# Designing a minibinder for a DsrE family protein

The target is a DsrE family protein from Prolixibacteraceae.

Target sequence: MLVSNIVTNAQEKTAATSKVNKLTVLWYSGDQMVAERVALMYTGVAKQFKLFDDVSVIIWGPSAKLVAENKVIQAKIKEMMELGIKVNACVTCANLYGVTDQLKALGINVDIMGMPLTNALKAEDTAVLTF

Starting binder: SRPLEGIAEAYERVEAKDTDFLSDNLMFMLRMYNRYFGEGDERFVELLREIARDSKNEDVRELAAELLREHQ

The two are predicted to dock like this:
Amino acid sequence: MLVSNIVTNAQEKTAATSKVNKLTVLWYSGDQMVAERVALMYTGVAKQFKLFDDVSVIIWGPSAKLVAENKVIQAKIKEMMELGIKVNACVTCANLYGVTDQLKALGINVDIMGMPLTNALKAEDTAVLTF
Amino acid sequence: SRPLEGIAEAYERVEAKDTDFLSDNLMFMLRMYNRYFGEGDERFVELLREIARDSKNEDVRELAAELLREHQ
């Protein structure tokens, strides 16, 4: 009885941990090469390759300024949203940089991001990656 | 496989309205699938044949042909 429960619990835990199906990308780098070749490319591929069912980005820091100011990056963000990637930005950073209206005009969800990030970090079904 | 479904959908998007973002991602996915999942995958090989024959994007077409030769 106890041995059977131990084996069953190990199998259930392994199956549960193998079911990570959500990705949250915390993107803070303001470097355009990092954005184009690493952060946005992998995020796009992760969604398109169906490596994760739910893919979200949180723009937090200098990346907010890059997004607001750079048309190439803006076009990639729009393509990502068309793929069904959820794009969010920290409202506190957006306000500090004076770019809140510009980010909202792009269709980005600009809001308080502290609890969304914390919830993603604690969730058993979510991987968090940062660039 | 879900990654293979993803490649098929990405290919359809490239053919419908190509952009550098979409075609670069498709080519990355083709290389990664070929390297890690593609051994003995007849559906992947069939997709490579279709892409090599039909894609309007020259770079995508050439990559598919290159990868297809590895399965011959």

Every structure here, and every verdict on whether a change helps, hurts or preserves binding, is computed rather than measured.

## Design 1: P3Q

If the binder carried P3Q, would its predicted binding get stronger?

Prediction: Yes, it would. P3, in the binder's first helix, rests against target F49. Glutamine keeps that contact and adds hydrogen bonds to the backbone of target F49 and K50, which proline cannot donate. The pose also shifts: binder F37 reaches target F49, and binder R2 is no longer in a like-charge pairing with target K50. Any of these may contribute. P3Q is carried forward.

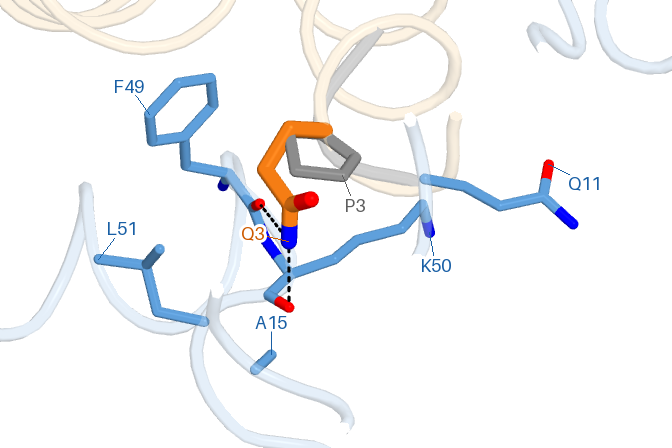
P3Q overlaid on the new pose, with the old side chain gray, the new one orange and target residues, including F49 and K50, blue. Dashes in these pictures mark polar contacts in a single prediction; the text counts only contacts that most of the models share.

## Design 2: R43E

Is R43E bad news for predicted binding?

Prediction: No, it is neutral. Neither arginine nor glutamate at this position in the binder's third helix makes steady contact with the target, which probably explains why reversing the charge matters so little. R43 stays.

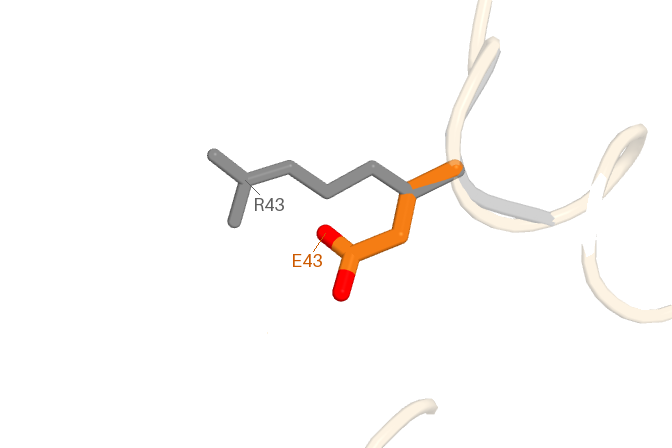
R43E overlaid on the new pose, with no target residue near enough to draw.

## Design 3: D24E

Does D24E compromise predicted binding relative to the best design so far?

Prediction: No, it matches it. In the current pose, D24 in the binder's second helix has no steady target partner. The longer glutamate keeps the charge and only grazes target R37, apparently too lightly to matter. D24 stays.

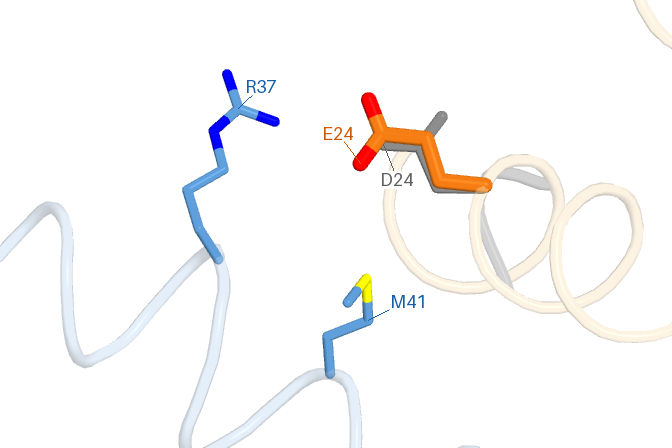
D24E beside target R37 and M41.

## Design 4: E5L+E12V

Is E5L+E12V likely to harm binding?

Prediction: Yes, severely, and no reliable pose emerges. In the binder's first helix, E5 only brushes target K50 and E12 has no steady contact, so lost contacts do not explain the drop. Replacing exposed charges with hydrophobic groups may unsettle the helix, but neither change can be blamed alone. Both are dropped.

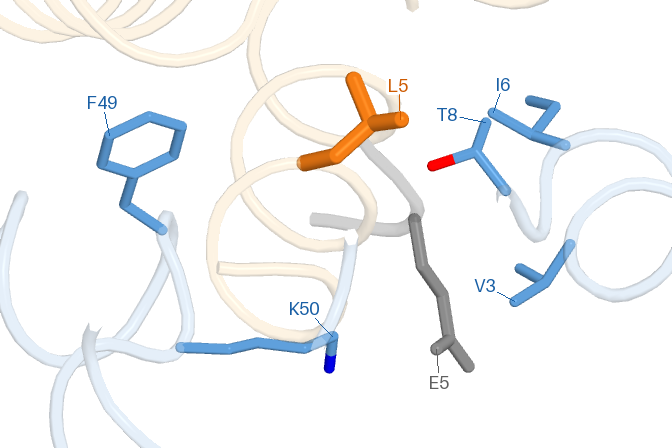
E5L overlaid on the earlier pose, near target F49 and K50.

## Design 5: F21R+F28M

Compared with the best design so far, does F21R+F28M improve predicted binding?

Prediction: No, binding declines sharply. Both changes are in the binder's second helix. F21 nestles among target K76, E79, M80 and L83. Arginine gives up that packing, instead touching target M41, hydrogen-bonding to the backbone of target E36 and bringing its positive charge near target K76. Binder M28 keeps F28's contact with target V45 and adds target M41. The lost ring and the charge repulsion are plausible causes, though this pair alone cannot show it. Neither change is kept.

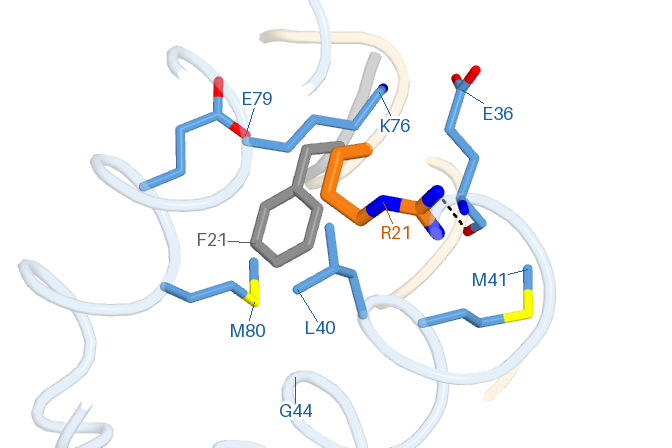
F21R among target E36, M41, K76, E79 and M80.

## Design 6: N25K

Would the binder be expected to hold the target more tightly with N25K?

Prediction: No, it would weaken. N25, in the binder's second helix, sits against target V45 and hydrogen-bonds to target Q48. Lysine loses that bond and lies along target M41, G44 and V45, an uncharged surface. Binder A10, F21 and D24 gain contacts, but binder Q3 loses its bond to the target F49 backbone, and binder T19 and F21 lose packing on target E79 and L83, respectively. The short amide seems the better fit, and N25 stays.

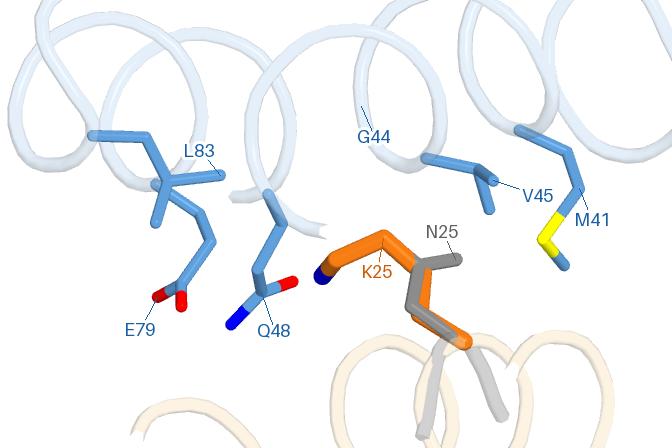
N25K beside target M41, G44, V45 and Q48.

## Design 7: I7K+D41E

Does I7K+D41E spell trouble for predicted binding?

Prediction: Yes, binding suffers badly, and the pose becomes uncertain. I7, in the binder's first helix, presses against target F49, while binder D41 lies in a loop with no steady target contact. Putting a charge at a hydrophobic contact is the likelier cause, although the changes are not separated here. Both are discarded.

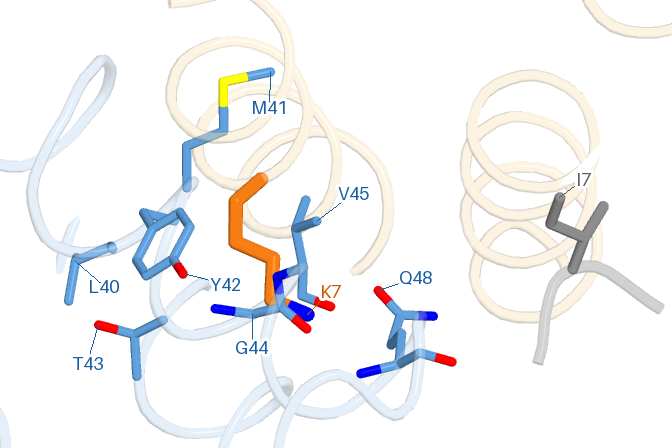
I7K overlaid on the earlier pose, near target G44, V45 and Q48.

## Design 8: S1G

Does S1G set predicted binding back from the best design so far?

Prediction: No, it holds level. The binder's first residue makes no steady target contact as serine or glycine, so there seems little to lose by removing its side chain. S1 stays.

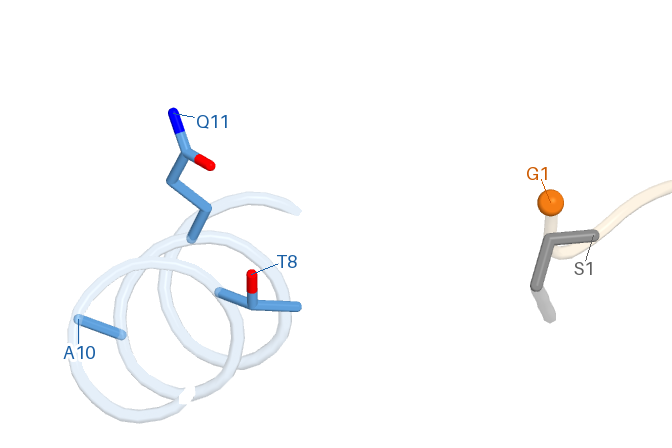
S1G near target T8, A10 and Q11.

## Design 9: F21Y+F28M

Is F21Y+F28M likely to be harmful to binding?

Prediction: No, it is likely beneficial. Binder Y21 keeps an aromatic ring against target K76, E79 and M80. It trades contact with target L83 for L40 and, now bearing a hydroxyl, hydrogen-bonds to the L40 backbone. Binder M28 again touches target M41 and V45.

This design differs from design 5 only at position 21, so tyrosine is strongly favored over arginine there. How the gain over the best design so far divides between F21Y and F28M is unknown. Both are carried forward, joining P3Q.

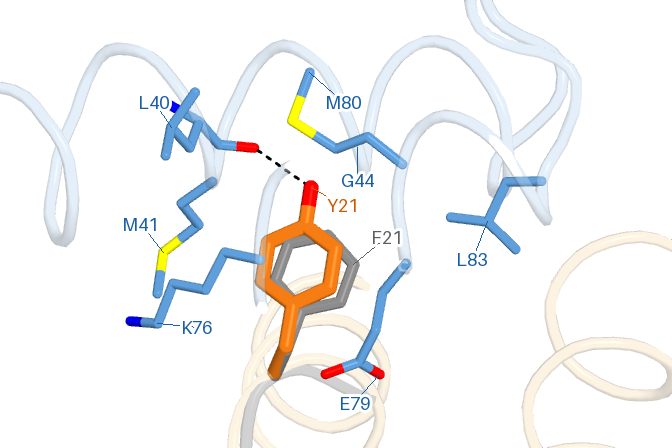
F21Y among target L40, K76, E79, M80 and L83.

## Design 10: I7E

Against the best design so far, does the I7E version have better predicted binding?

Prediction: No, it falls steeply, with no dependable pose. This time binder I7 changes alone. Its branched hydrocarbon suits the ring of target F49, whereas a carboxylate would be costly to strip of water there. The result strengthens the suspicion about I7K in design 7. I7 stays.

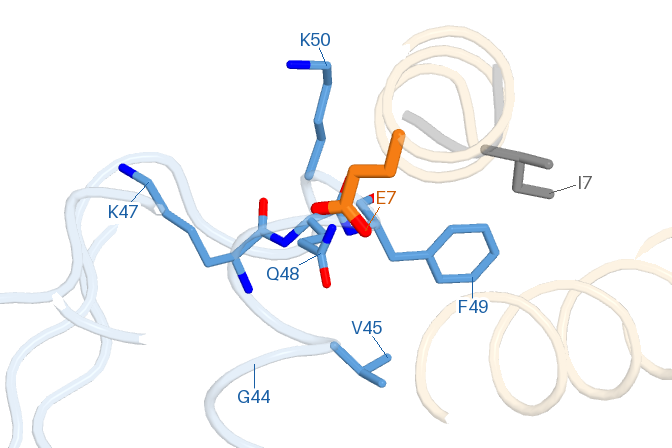
I7E overlaid on the earlier pose, near target Q48, F49 and K50.

## Design 11: Q3Y+T19R

If the binder carried Q3Y+T19R, would its predicted grip strengthen?

Prediction: No, it would weaken. Binder Y3 spreads over target E12, F49, K50 and L51, but loses glutamine's hydrogen bonds to the target backbone. In the binder's loop, R19 replaces threonine's hydrogen bond to target E79 with a salt bridge. Binder S1, R2 and F37 also pick up contacts. The additions may not repay the lost hydrogen bonds, though either change could be responsible. Neither is kept.

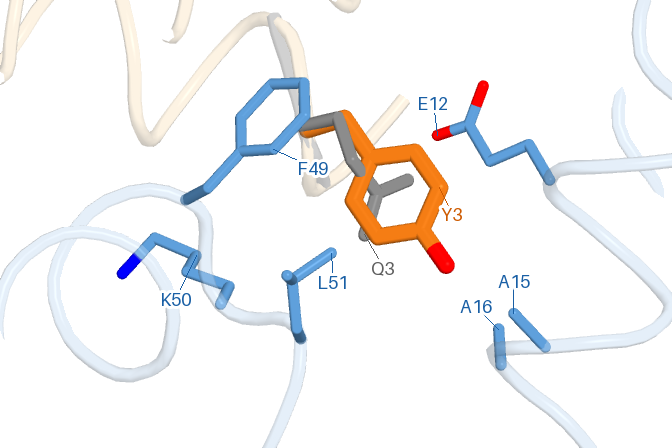
Q3Y overlaid on the new pose, beside target E12, F49, K50 and L51.

## Design 12: Y33S

Is Y33S bad news for modelled binding?

Prediction: No, it makes little difference. Y33, in the binder's second helix, leans on target F49, and serine scarcely reaches it. The ring seems dispensable, perhaps because other binder residues still surround that target side chain. Y33 stays.

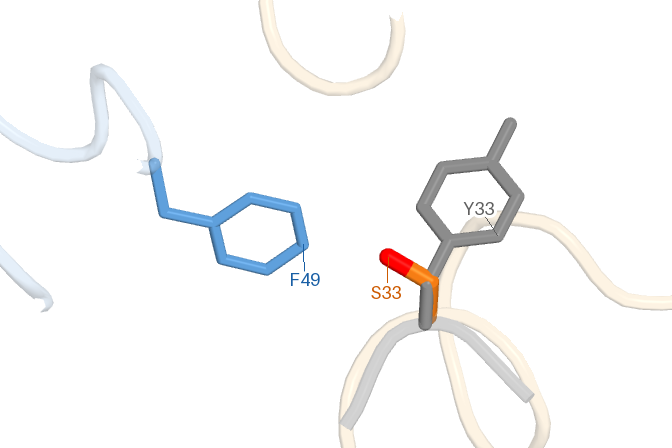
Y33S beside target F49.

## Design 13: A16K

Does A16K compromise predicted binding relative to the best design so far?

Prediction: No, the two are level. This position in the binder's first helix has no steady target contact before or after, so the added charge probably stays in solvent. A16 stays.

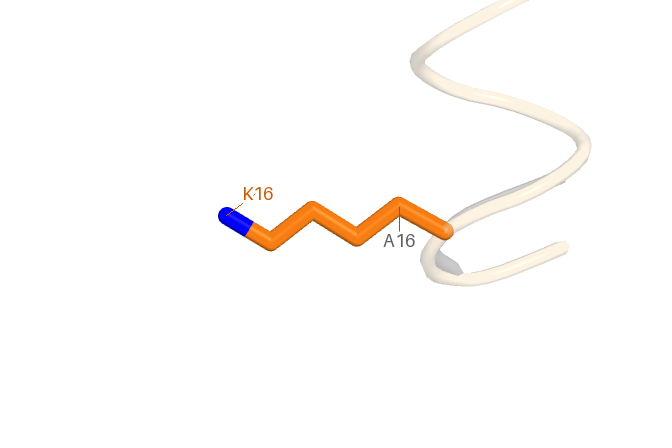
A16K overlaid on the new pose, with no target residue within drawing range.

## Design 14: M32D

Is M32D likely to hurt binding?

Prediction: Yes, it is likely harmful. M32, in the binder's second helix, lies against target F49. Aspartate still touches it, but offers a short, charged group in place of a flexible, nonpolar one. The contact survives with what appears to be less suitable chemistry. M32 stays.

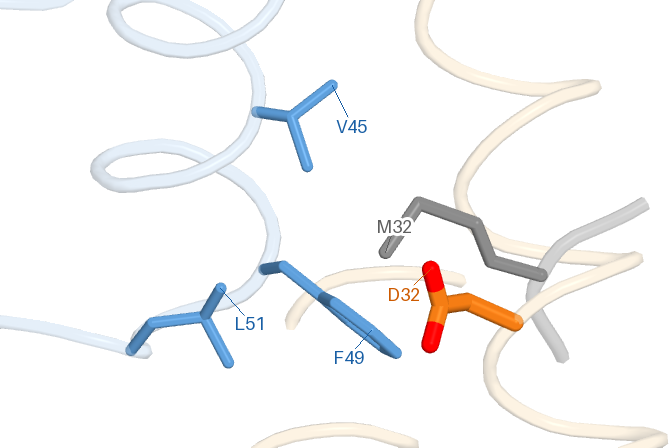
M32D beside target V45, F49 and L51.

## Design 15: E9Y+D24S

Compared with the best design so far, is predicted binding improved by E9Y+D24S?

Prediction: No, it declines greatly, and the binder has no convincing placement. E9, in the binder's first helix, forms a salt bridge with target K50 that tyrosine cannot make. Binder D24 only skims target M41 in the current pose. The lost salt bridge is the more obvious suspect, but both changes remove a negative charge and neither is tested alone. Both are dropped.

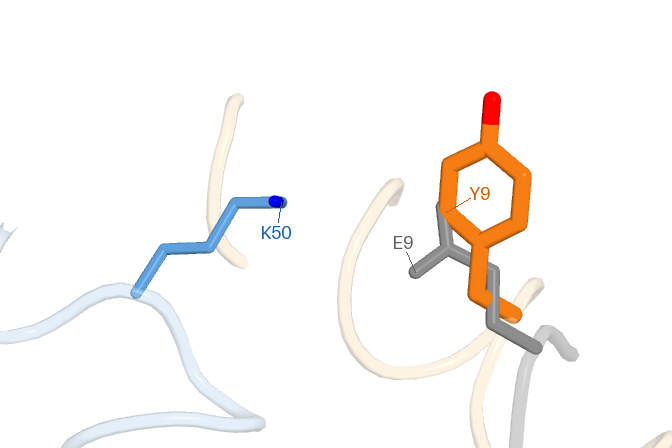
E9Y beside target K50.

## Design 16: N25K

With Y21 and M28 now in the binder, would N25K make predicted binding stronger?

Prediction: No, it would be much weaker. Lysine again gives up the hydrogen bond to target Q48 and stretches across target M41, G44 and V45. Binder A10 and Y21 gain contacts, but binder Q3 again loses its bond to the target F49 backbone and binder T19 its packing on target E79. The repeat suggests that lysine here disturbs both ends of the interface. N25 stays.

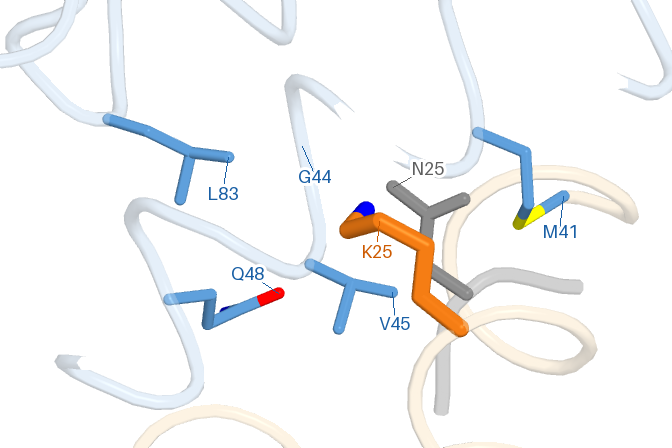
N25K near target M41, G44, V45, Q48 and L83.

## Design 17: Y21K

Is Y21K a setback for predicted binding?

Prediction: Yes, a large one, leaving no trustworthy pose. The binder loses the ring that fits among target L40, K76, E79 and M80, along with its hydrogen bond to the L40 backbone. Together with the arginine result, this suggests that the site prefers an aromatic ring to a flexible positive side chain, especially with target K76 close by. Y21 stays.

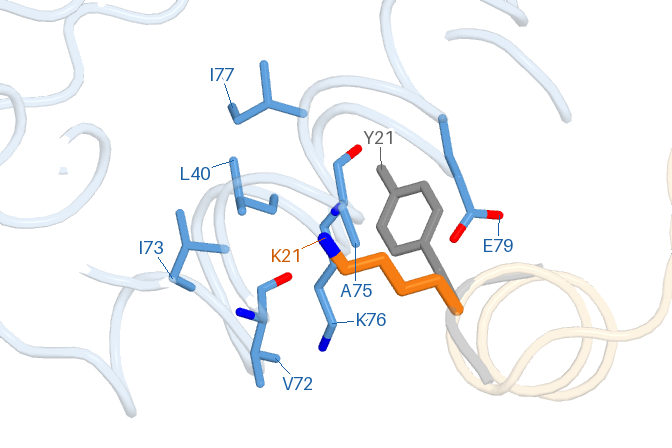
Y21K overlaid on the earlier pose, near target L40, K76 and E79.

## Design 18: L22F

Does L22F compromise predicted binding compared with the best design so far?

Prediction: No, it is an improvement. L22, in the binder's second helix, makes only glancing contact with target Q48, E79 and L83. The larger phenylalanine settles against E79 and L83, probably filling space that leucine leaves open. A new salt bridge between binder K17 and target E82 may also help. L22F is carried forward.

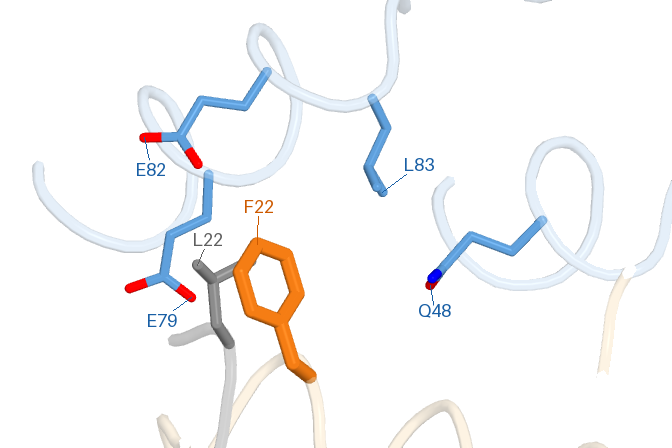
L22F beside target Q48, E79, E82 and L83.

## Design 19: I7W+Y36F

Is I7W+Y36F likely to be harmful to binding?

Prediction: Yes, very harmful, and no clear pose is found. Tryptophan at binder position 7 is hydrophobic but may be too bulky for isoleucine's place against target F49. Y36, in the binder's second helix, has no steady target contact, although losing its hydroxyl could also contribute. Neither change is kept.

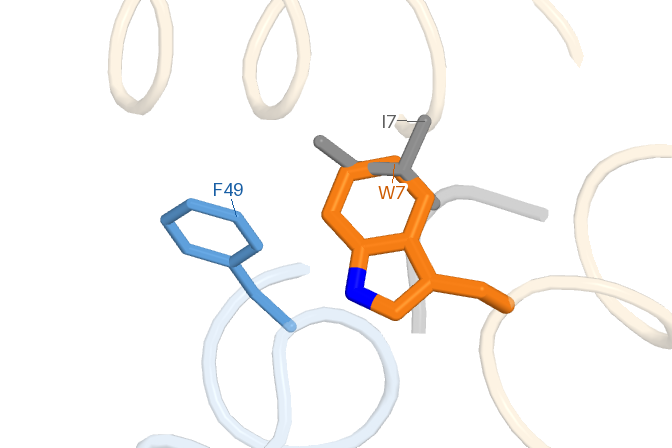
I7W overlaid on the earlier pose, beside target F49.

## The final design: P3Q+F21Y+L22F+F28M

Design 18 is the best overall. It is predicted to bind far better than the starting binder, with a confidently modelled interface.

Final binder: SRQLEGIAEAYERVEAKDTDYFSDNLMMMLRMYNRYFGEGDERFVELLREIARDSKNEDVRELAAELLREHQ

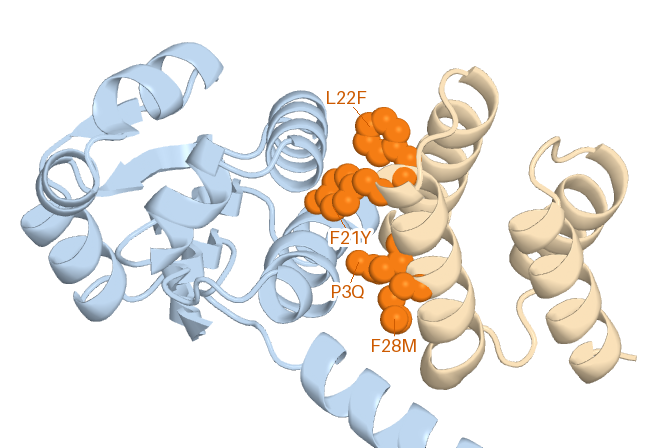
The final complex, with the target pale blue, the binder pale orange and side chains that differ from the start as orange spheres.

## What this target wants from a binder

The predictions favor nonpolar cover for target V45 and F49, supplied by binder I7, M28, M29 and M32. Position 7 appears to need a compact hydrophobic side chain, and position 32 prefers methionine to aspartate. Binder Y33 and F37 also touch target F49, though Y33 can shrink to serine with little predicted effect.

At the other end of the interface, the predictions favor aromatic rings: binder Y21 among target L40, K76, E79 and M80, and binder F22 against target E79 and L83.

They also favor well-placed amides, with binder Q3 bonding to the backbone of target F49 and K50, and binder N25 to target Q48. Binder E9 and T19, paired with target K50 and E79 respectively, look worth keeping, though each is changed only alongside another residue.

The predictions argue against charges at binder positions 7 and 32, positive side chains at 21 and 25, and probably extra bulk at 7. The single changes away from the interface, at binder positions 1, 16 and 43, leave predicted binding about where it is.